# Shaping a nanobody against a nematode BTB/POZ protein

The target is a BTB/POZ domain-containing protein from Ditylenchus destructor, possibly just one domain of it.

Target sequence: MSVNNPTPNSEWIRLNVGGKVFQTRKDTLSRYPDTFLDRLVNGGLPSDKDESGAYLIDADPEHFRTILNYLRRGSVTLDASKVILGDLLREADFFNIEPLVDEILPRTASGMWQLANGWRGR

The binder is a 124-residue nanobody with three binding loops, CDR1 to CDR3. Numbering is sequential along each chain rather than by an antibody scheme.

Starting sequence: QVQLQESGGGLVQAGGSLRLSCTVSGRLSWNYTLGWFRQAAGKGREFVAAMRWTGSRTYHTDSVKGRFTISKDSAKNTMYLQMNSLKPEDTAVYYCAHGEGLIYAFDESEYTNWGQGTQVTVSS

Folding the sequences together gives this model.
Amino acid sequence: MSVNNPTPNSEWIRLNVGGKVFQTRKDTLSRYPDTFLDRLVNGGLPSDKDESGAYLIDADPEHFRTILNYLRRGSVTLDASKVILGDLLREADFFNIEPLVDEILPRTASGMWQLANGWRGR
Amino acid sequence: QVQLQESGGGLVQAGGSLRLSCTVSGRLSWNYTLGWFRQAAGKGREFVAAMRWTGSRTYHTDSVKGRFTISKDSAKNTMYLQMNSLKPEDTAVYYCAHGEGLIYAFDESEYTNWGQGTQVTVSS
Repeated sequence: MSVNNPTPNSEWIRLNVGGKVFQTRKDTLSRYPDTFLDRLVNGGLPSDKDESGAYLIDADPEHFRTILNYLRRGSVTLDASKVILGDLLREADFFNIEPLVDEILPRTASGMWQLANGWRGR
Repeated sequence: QVQLQESGGGLVQAGGSLRLSCTVSGRLSWNYTLGWFRQAAGKGREFVAAMRWTGSRTYHTDSVKGRFTISKDSAKNTMYLQMNSLKPEDTAVYYCAHGEGLIYAFDESEYTNWGQGTQVTVSS
């Protein structure tokens, strides 16, 4: 008999992000508390679903794979030649993934801050 | 449409305290940023403090750190600015502002909705 058989409890969740469908485990979406995705799958937010039952999310599908991989692995490779960091930053902020925001922000803050405030280039 | 209403301004002596309130209503997204800005007579509007409504992130401008504290009451949809050890230089109209993101919360262009302001006057 199996006395201590760990059964995966995390269901698979479909997400329709700006028209593109992604699929992952509920546990992945709940890795960090109080993110949009954590609250969505744990009943803390009103939710709409498409005809197939996927959660409808009005967000940028272009960067969502990166967001999702961060939730999967707790890290991400940030290469400005392959990812528009400003756009990724706004998506991470939308989803309230604070550790990802903290990782991206220093790579963009001084440059954007300098342009916005006119420091050091005047 | 998002509406903001400030209250709690007034006249106070230097060294005194005031607490400002900002009540938010209307069509709010799942998360947003609220900020406090101030504008002294003859000067531009400047950032004071901000908070992300969901989460733990706050900012304060350097000149108010340790004196001003931003907080909220989620049940009342109200943000507060506790202002202690007030100085004449803190005299200004204080504005509450609403925006969708926290990124560069010190930048007024990131905020799309504004209250009408409340006057704080700190006498010598």

The initial site is largely helical. It includes a hydrophobic patch around target F36, L45 and F94, and a surface where charged R90 and D93 sit beside L89 and L105. All structures and outcomes here are computed, with no experimental check.

Each variant makes substitutions in the baseline, the best binder so far, and is compared with it.

## W30V and G101K

Q: Are W30V and G101K together expected to enhance or reduce affinity?

A: They are expected to reduce it. In CDR1, W30 covers target F36, L45 and F94, while G101 in CDR3 only grazes target D93. Valine offers much less surface, but the variant cannot be placed reliably, so its contacts explain nothing. The baseline stays.

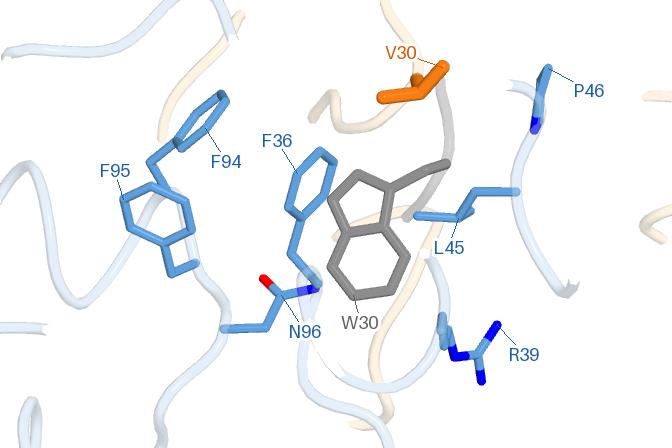
W30V near target F36, L45 and F94, with the old side chain gray, the new one orange and target residues blue. The close-ups each come from a single predicted structure, whose polar contacts are dashed; the text counts only contacts that most of the models share.

## G101F and L102F

Q: Is the G101F, L102F variant worse at binding than the baseline?

A: No, it is predicted to be better. F101 lies against target R90 and D93, plausibly filling space that glycine leaves empty. Its CDR3 neighbor F102 keeps leucine's backbone hydrogen bond to D93, and binder I103 adds another. Credit cannot be divided, and both substitutions carry forward.

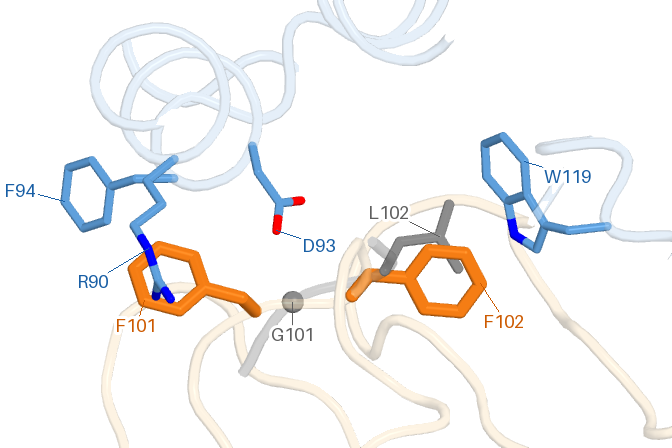
G101F and L102F with target R90, D93, F94 and W119.

## F102L and Y104P

Q: Are F102L and Y104P predicted to strengthen or weaken binding?

A: Neither; predicted binding stays about the same. L102 retains the bond to target D93 and reaches target W119, while proline mostly gives up Y104's contact with target R90. A backbone bond needs no particular side chain, which may explain the tolerance at 102. Neither is kept.

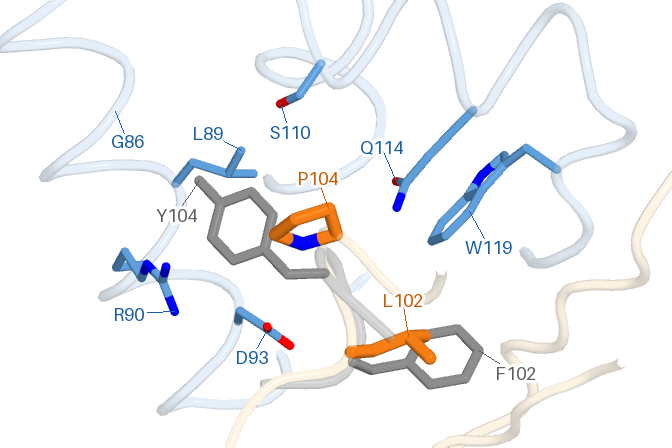
F102L and Y104P with target R90, D93, Q114 and W119.

## F106K

Q: Rank F106K against the baseline: which binds more strongly?

A: Neither; they look equivalent in the prediction. F106 in CDR3 rests against target Q114, whereas lysine only brushes target W113 and N117. Binder I103 also loses its bond to target D93. The ring seems to contribute little in this pose, and the baseline stands.

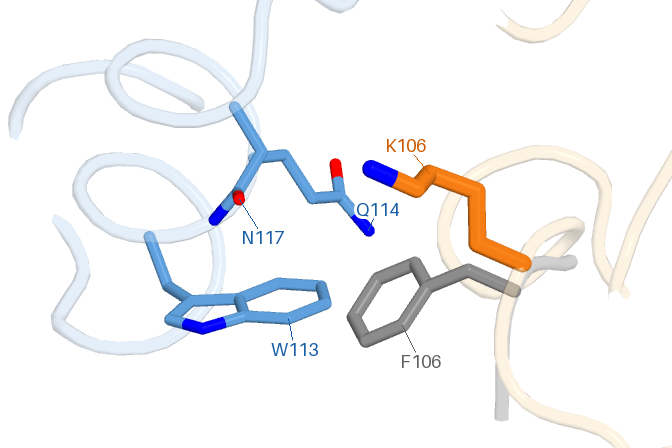
F106K with target W113, Q114 and N117.

## W30F and Y59M

Q: Are W30F and Y59M likely to make the binder stickier?

A: No, it is predicted to be less sticky. F30 still meets target F36 and L45 but loses F94, F95 and N96. Lacking tryptophan's ring NH, it also drops the hydrogen bond to F94's backbone. In CDR2, M59 touches target W119 as tyrosine does, so position 30 is the likelier cause, though unproven. Both are dropped.

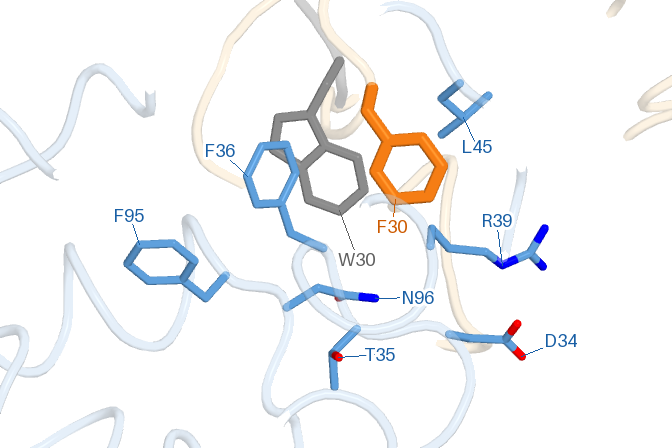
W30F with target T35, F36, R39 and L45.

## R57P and Y104L

Q: Weaker or stronger: the binder with R57P and Y104L?

A: Neither, by prediction. Proline removes the salt bridge from CDR2's R57 to target D102, and residue 104 moves from target R90 to M112. The pose shifts and binder R52 pairs with target E98, perhaps compensating. The baseline is unchanged.

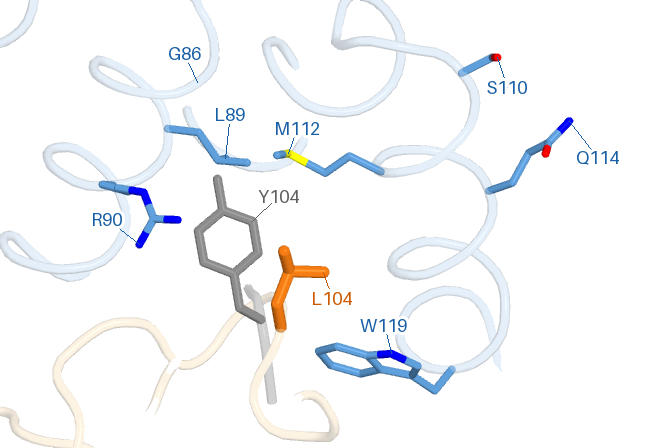
Y104L with target R90, M112 and Q114.

## W30Q

Q: Is W30Q expected to enhance or reduce affinity?

A: It is expected to enhance it greatly. Glutamine gives up most of tryptophan's broad hydrophobic contact, stays against target F36, and hydrogen-bonds to the backbone of target L56 and D58. The pose shifts, bringing binder N31 against target F36 and F94, with a bond to F94's backbone.

This lone substitution earns the credit. A slender amide that both donates and accepts hydrogen bonds apparently lets CDR1 seat better, outweighing the lost bridge from binder R57 to target D102. This becomes the baseline.

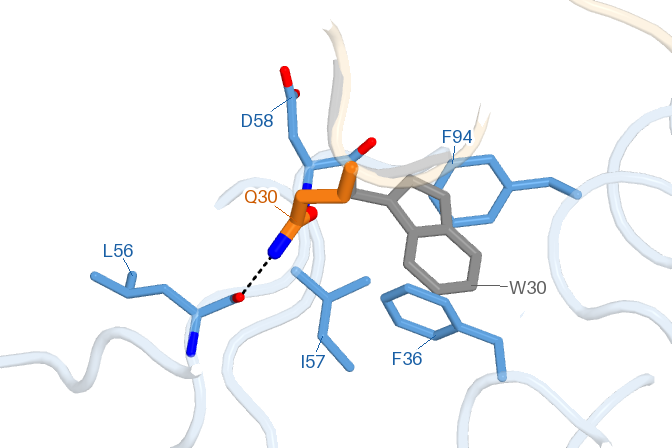
W30Q with target F36, L56, D58 and F94, the old binder laid onto the new pose.

## Q30W and I103V

Q: Is the Q30W, I103V variant worse at binding than the baseline?

A: Yes, it is predicted to be worse. Tryptophan forfeits the bonds to target L56 and D58, the pose shifts, and binder N31 leaves target F36 and F94. V103 keeps isoleucine's contacts with target L89 and D93. Given the result for W30Q alone, the reversal probably explains the loss. Neither is retained.

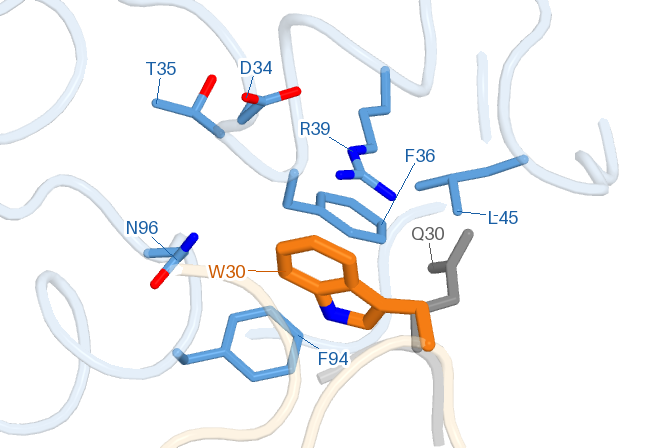
Q30W with target T35, F36, L45 and N96, the old binder laid onto the new pose.

## Q30R and G55Y

Q: Are Q30R and G55Y predicted to strengthen or weaken binding?

A: They are predicted to weaken it sharply. Arginine keeps the bond to target L56 but not D58. In CDR2, tyrosine presses against target D34, R39 and N96, which glycine only skims. Binder N31, R52 and T54 all lose hydrogen bonds to N96, suggesting that added bulk disrupts this network. Either substitution could be responsible, and both are discarded.

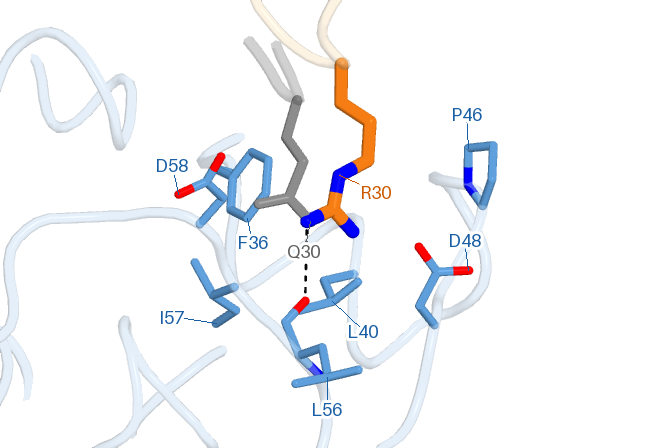
Q30R with target F36, L56, I57 and D58.

## F106Y

Q: Rank F106Y against the baseline: which binds more strongly?

A: Their predicted binding is equivalent. Tyrosine keeps phenylalanine's contacts with target Q114 and W119, reaches W113, and hydrogen-bonds to Q114. The new bond may merely replace one to water. F106 stays.

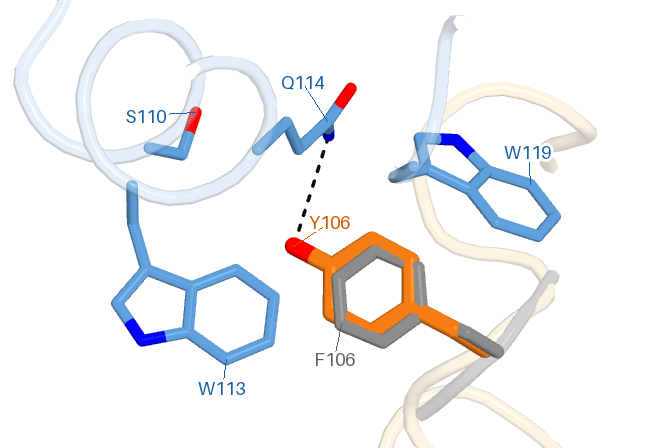
F106Y with target W113, Q114 and W119.

## N31Y and R57K

Q: Are N31Y and R57K likely to make the binder stickier?

A: No, the prediction is far less sticky. Y31 still touches target F36 and F94 but loses asparagine's hydrogen bonds to F94 and N96. Binder Q30 and T54 lose bonds to target D58 and N96, respectively. K57 trades arginine's closeness to positive target R122 for a salt bridge with target E98. That looks favorable, so suspicion falls on Y31, although it is not tested alone. The baseline holds.

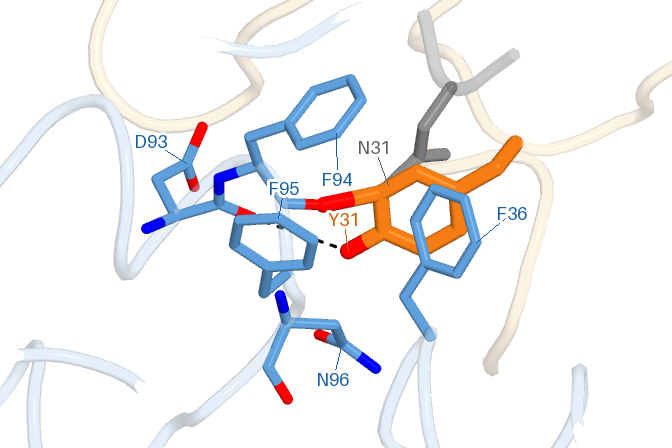
N31Y with target F36, F94 and N96.

## R52S and F101Y

Q: Weaker or stronger: the binder with R52S and F101Y?

A: Neither is predicted. Serine loses R52's salt bridge and hydrogen bond to target D93 but preserves the bond to target N96. Y101 keeps the ring against target R90 and adds D93. Binder R57 now bonds to D93's backbone and framework D62 pairs with target R122, possibly offsetting the loss. Neither carries forward.

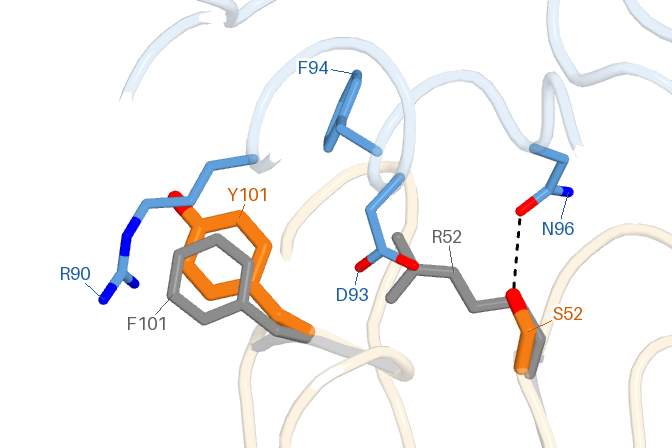
R52S and F101Y with target R90, D93 and N96.

## S56V

Q: Is S56V expected to enhance or reduce affinity?

A: It is expected to do neither. S56 in CDR2 hydrogen-bonds to target D34 through its backbone and side chain, while valine makes no lasting contact. Those bonds may be worth little, or be offset as binder R57 leaves the like-charged target R122. Serine remains.

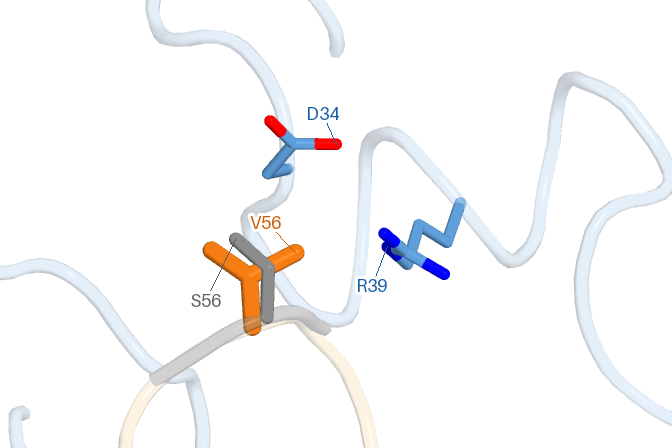
S56V with target D34 and R39.

## G55E and Y104H

Q: Is the G55E, Y104H variant worse at binding than the baseline?

A: Yes, it is predicted to be worse. Glutamate puts negative charge beside target D34 and leans on target N96, and binder T54 loses its backbone bond to N96. H104 exchanges tyrosine's contact with target R90 for a hydrogen bond to Q114. Repulsion and crowding at 55 are plausible causes, since other variants tolerate changes at 104. Both are set aside.

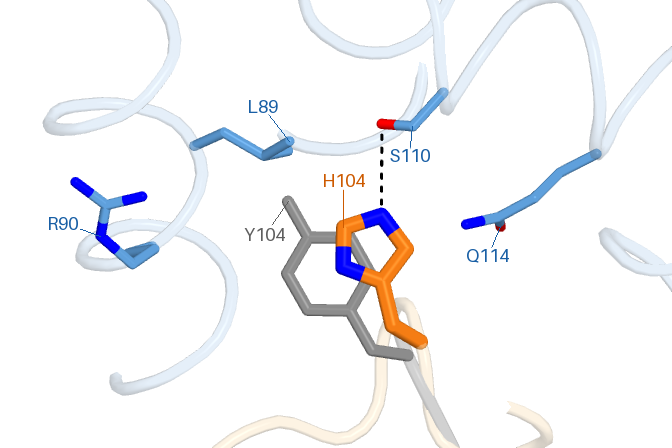
Y104H with target L89, R90 and Q114.

## T54V and I103V

Q: Are T54V and I103V predicted to strengthen or weaken binding?

A: They are predicted to strengthen it. In CDR2, valine replaces threonine's hydroxyl with a methyl, losing the side-chain bond to target N96 but keeping the backbone one. Its contact spreads from target L45 to F36 and R39, a largely hydrophobic surface that probably suits it.

V103 keeps its backbone bond to target D93, while its side chain moves from target L89 and D93 to target V101 and L105. Binder F101 gains L89 and D93, and binder D62 pairs with target R122. Neither substitution is isolated, and both are kept.

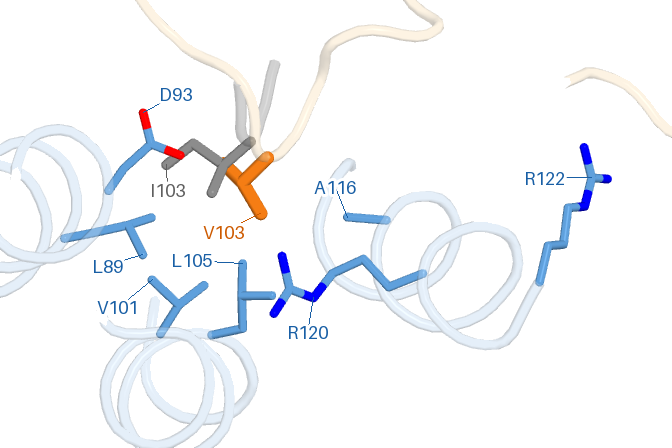
I103V with target L89, D93, V101 and L105.

## The resulting nanobody

The best design carries W30Q, T54V, G101F, L102F and I103V. It is predicted to bind far better than the start, with a confidently modelled interface.

Final sequence: QVQLQESGGGLVQAGGSLRLSCTVSGRLSQNYTLGWFRQAAGKGREFVAAMRWVGSRTYHTDSVKGRFTISKDSAKNTMYLQMNSLKPEDTAVYYCAHGEFFVYAFDESEYTNWGQGTQVTVSS

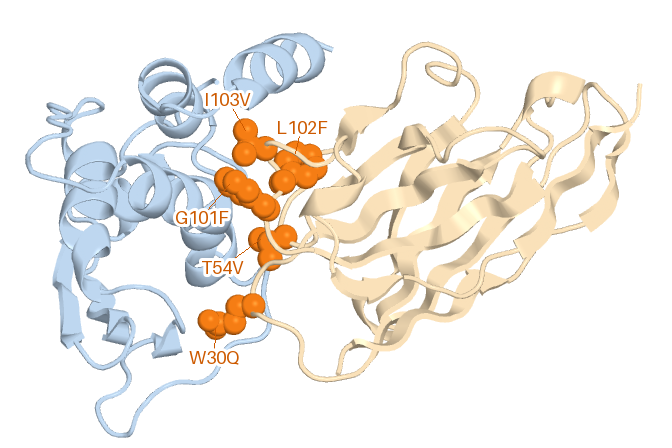
The whole final complex, with the target pale blue, the binder pale orange and side chains that differ from the start as orange spheres.

## What this target wants

The predictions favor small amides in CDR1: Q30 bonding to the backbone of target L56 and D58, and N31 bonding to target F94 and N96. In CDR2 they favor a compact hydrophobic residue at 54 against target F36 and L45, glycine at 55, and a hydrogen bond from 52 to N96.

In CDR3, they favor an aromatic ring at 101 over target R90, backbone bonds from 102 and 103 to target D93, and a small branched side chain at 103. Support for 54, 101 and 103 comes only from paired substitutions. Binder positions 56, 57, 104 and 106 appear more forgiving, although Y104 and F106 end up against target M112 and A116.

The predictions argue against tryptophan at 30 and, less certainly, against arginine there, a ring at 31, and bulk or negative charge at 55. Above all, they favor preserving the hydrogen bonds around target N96, because extra contact does not appear to compensate when that network comes apart.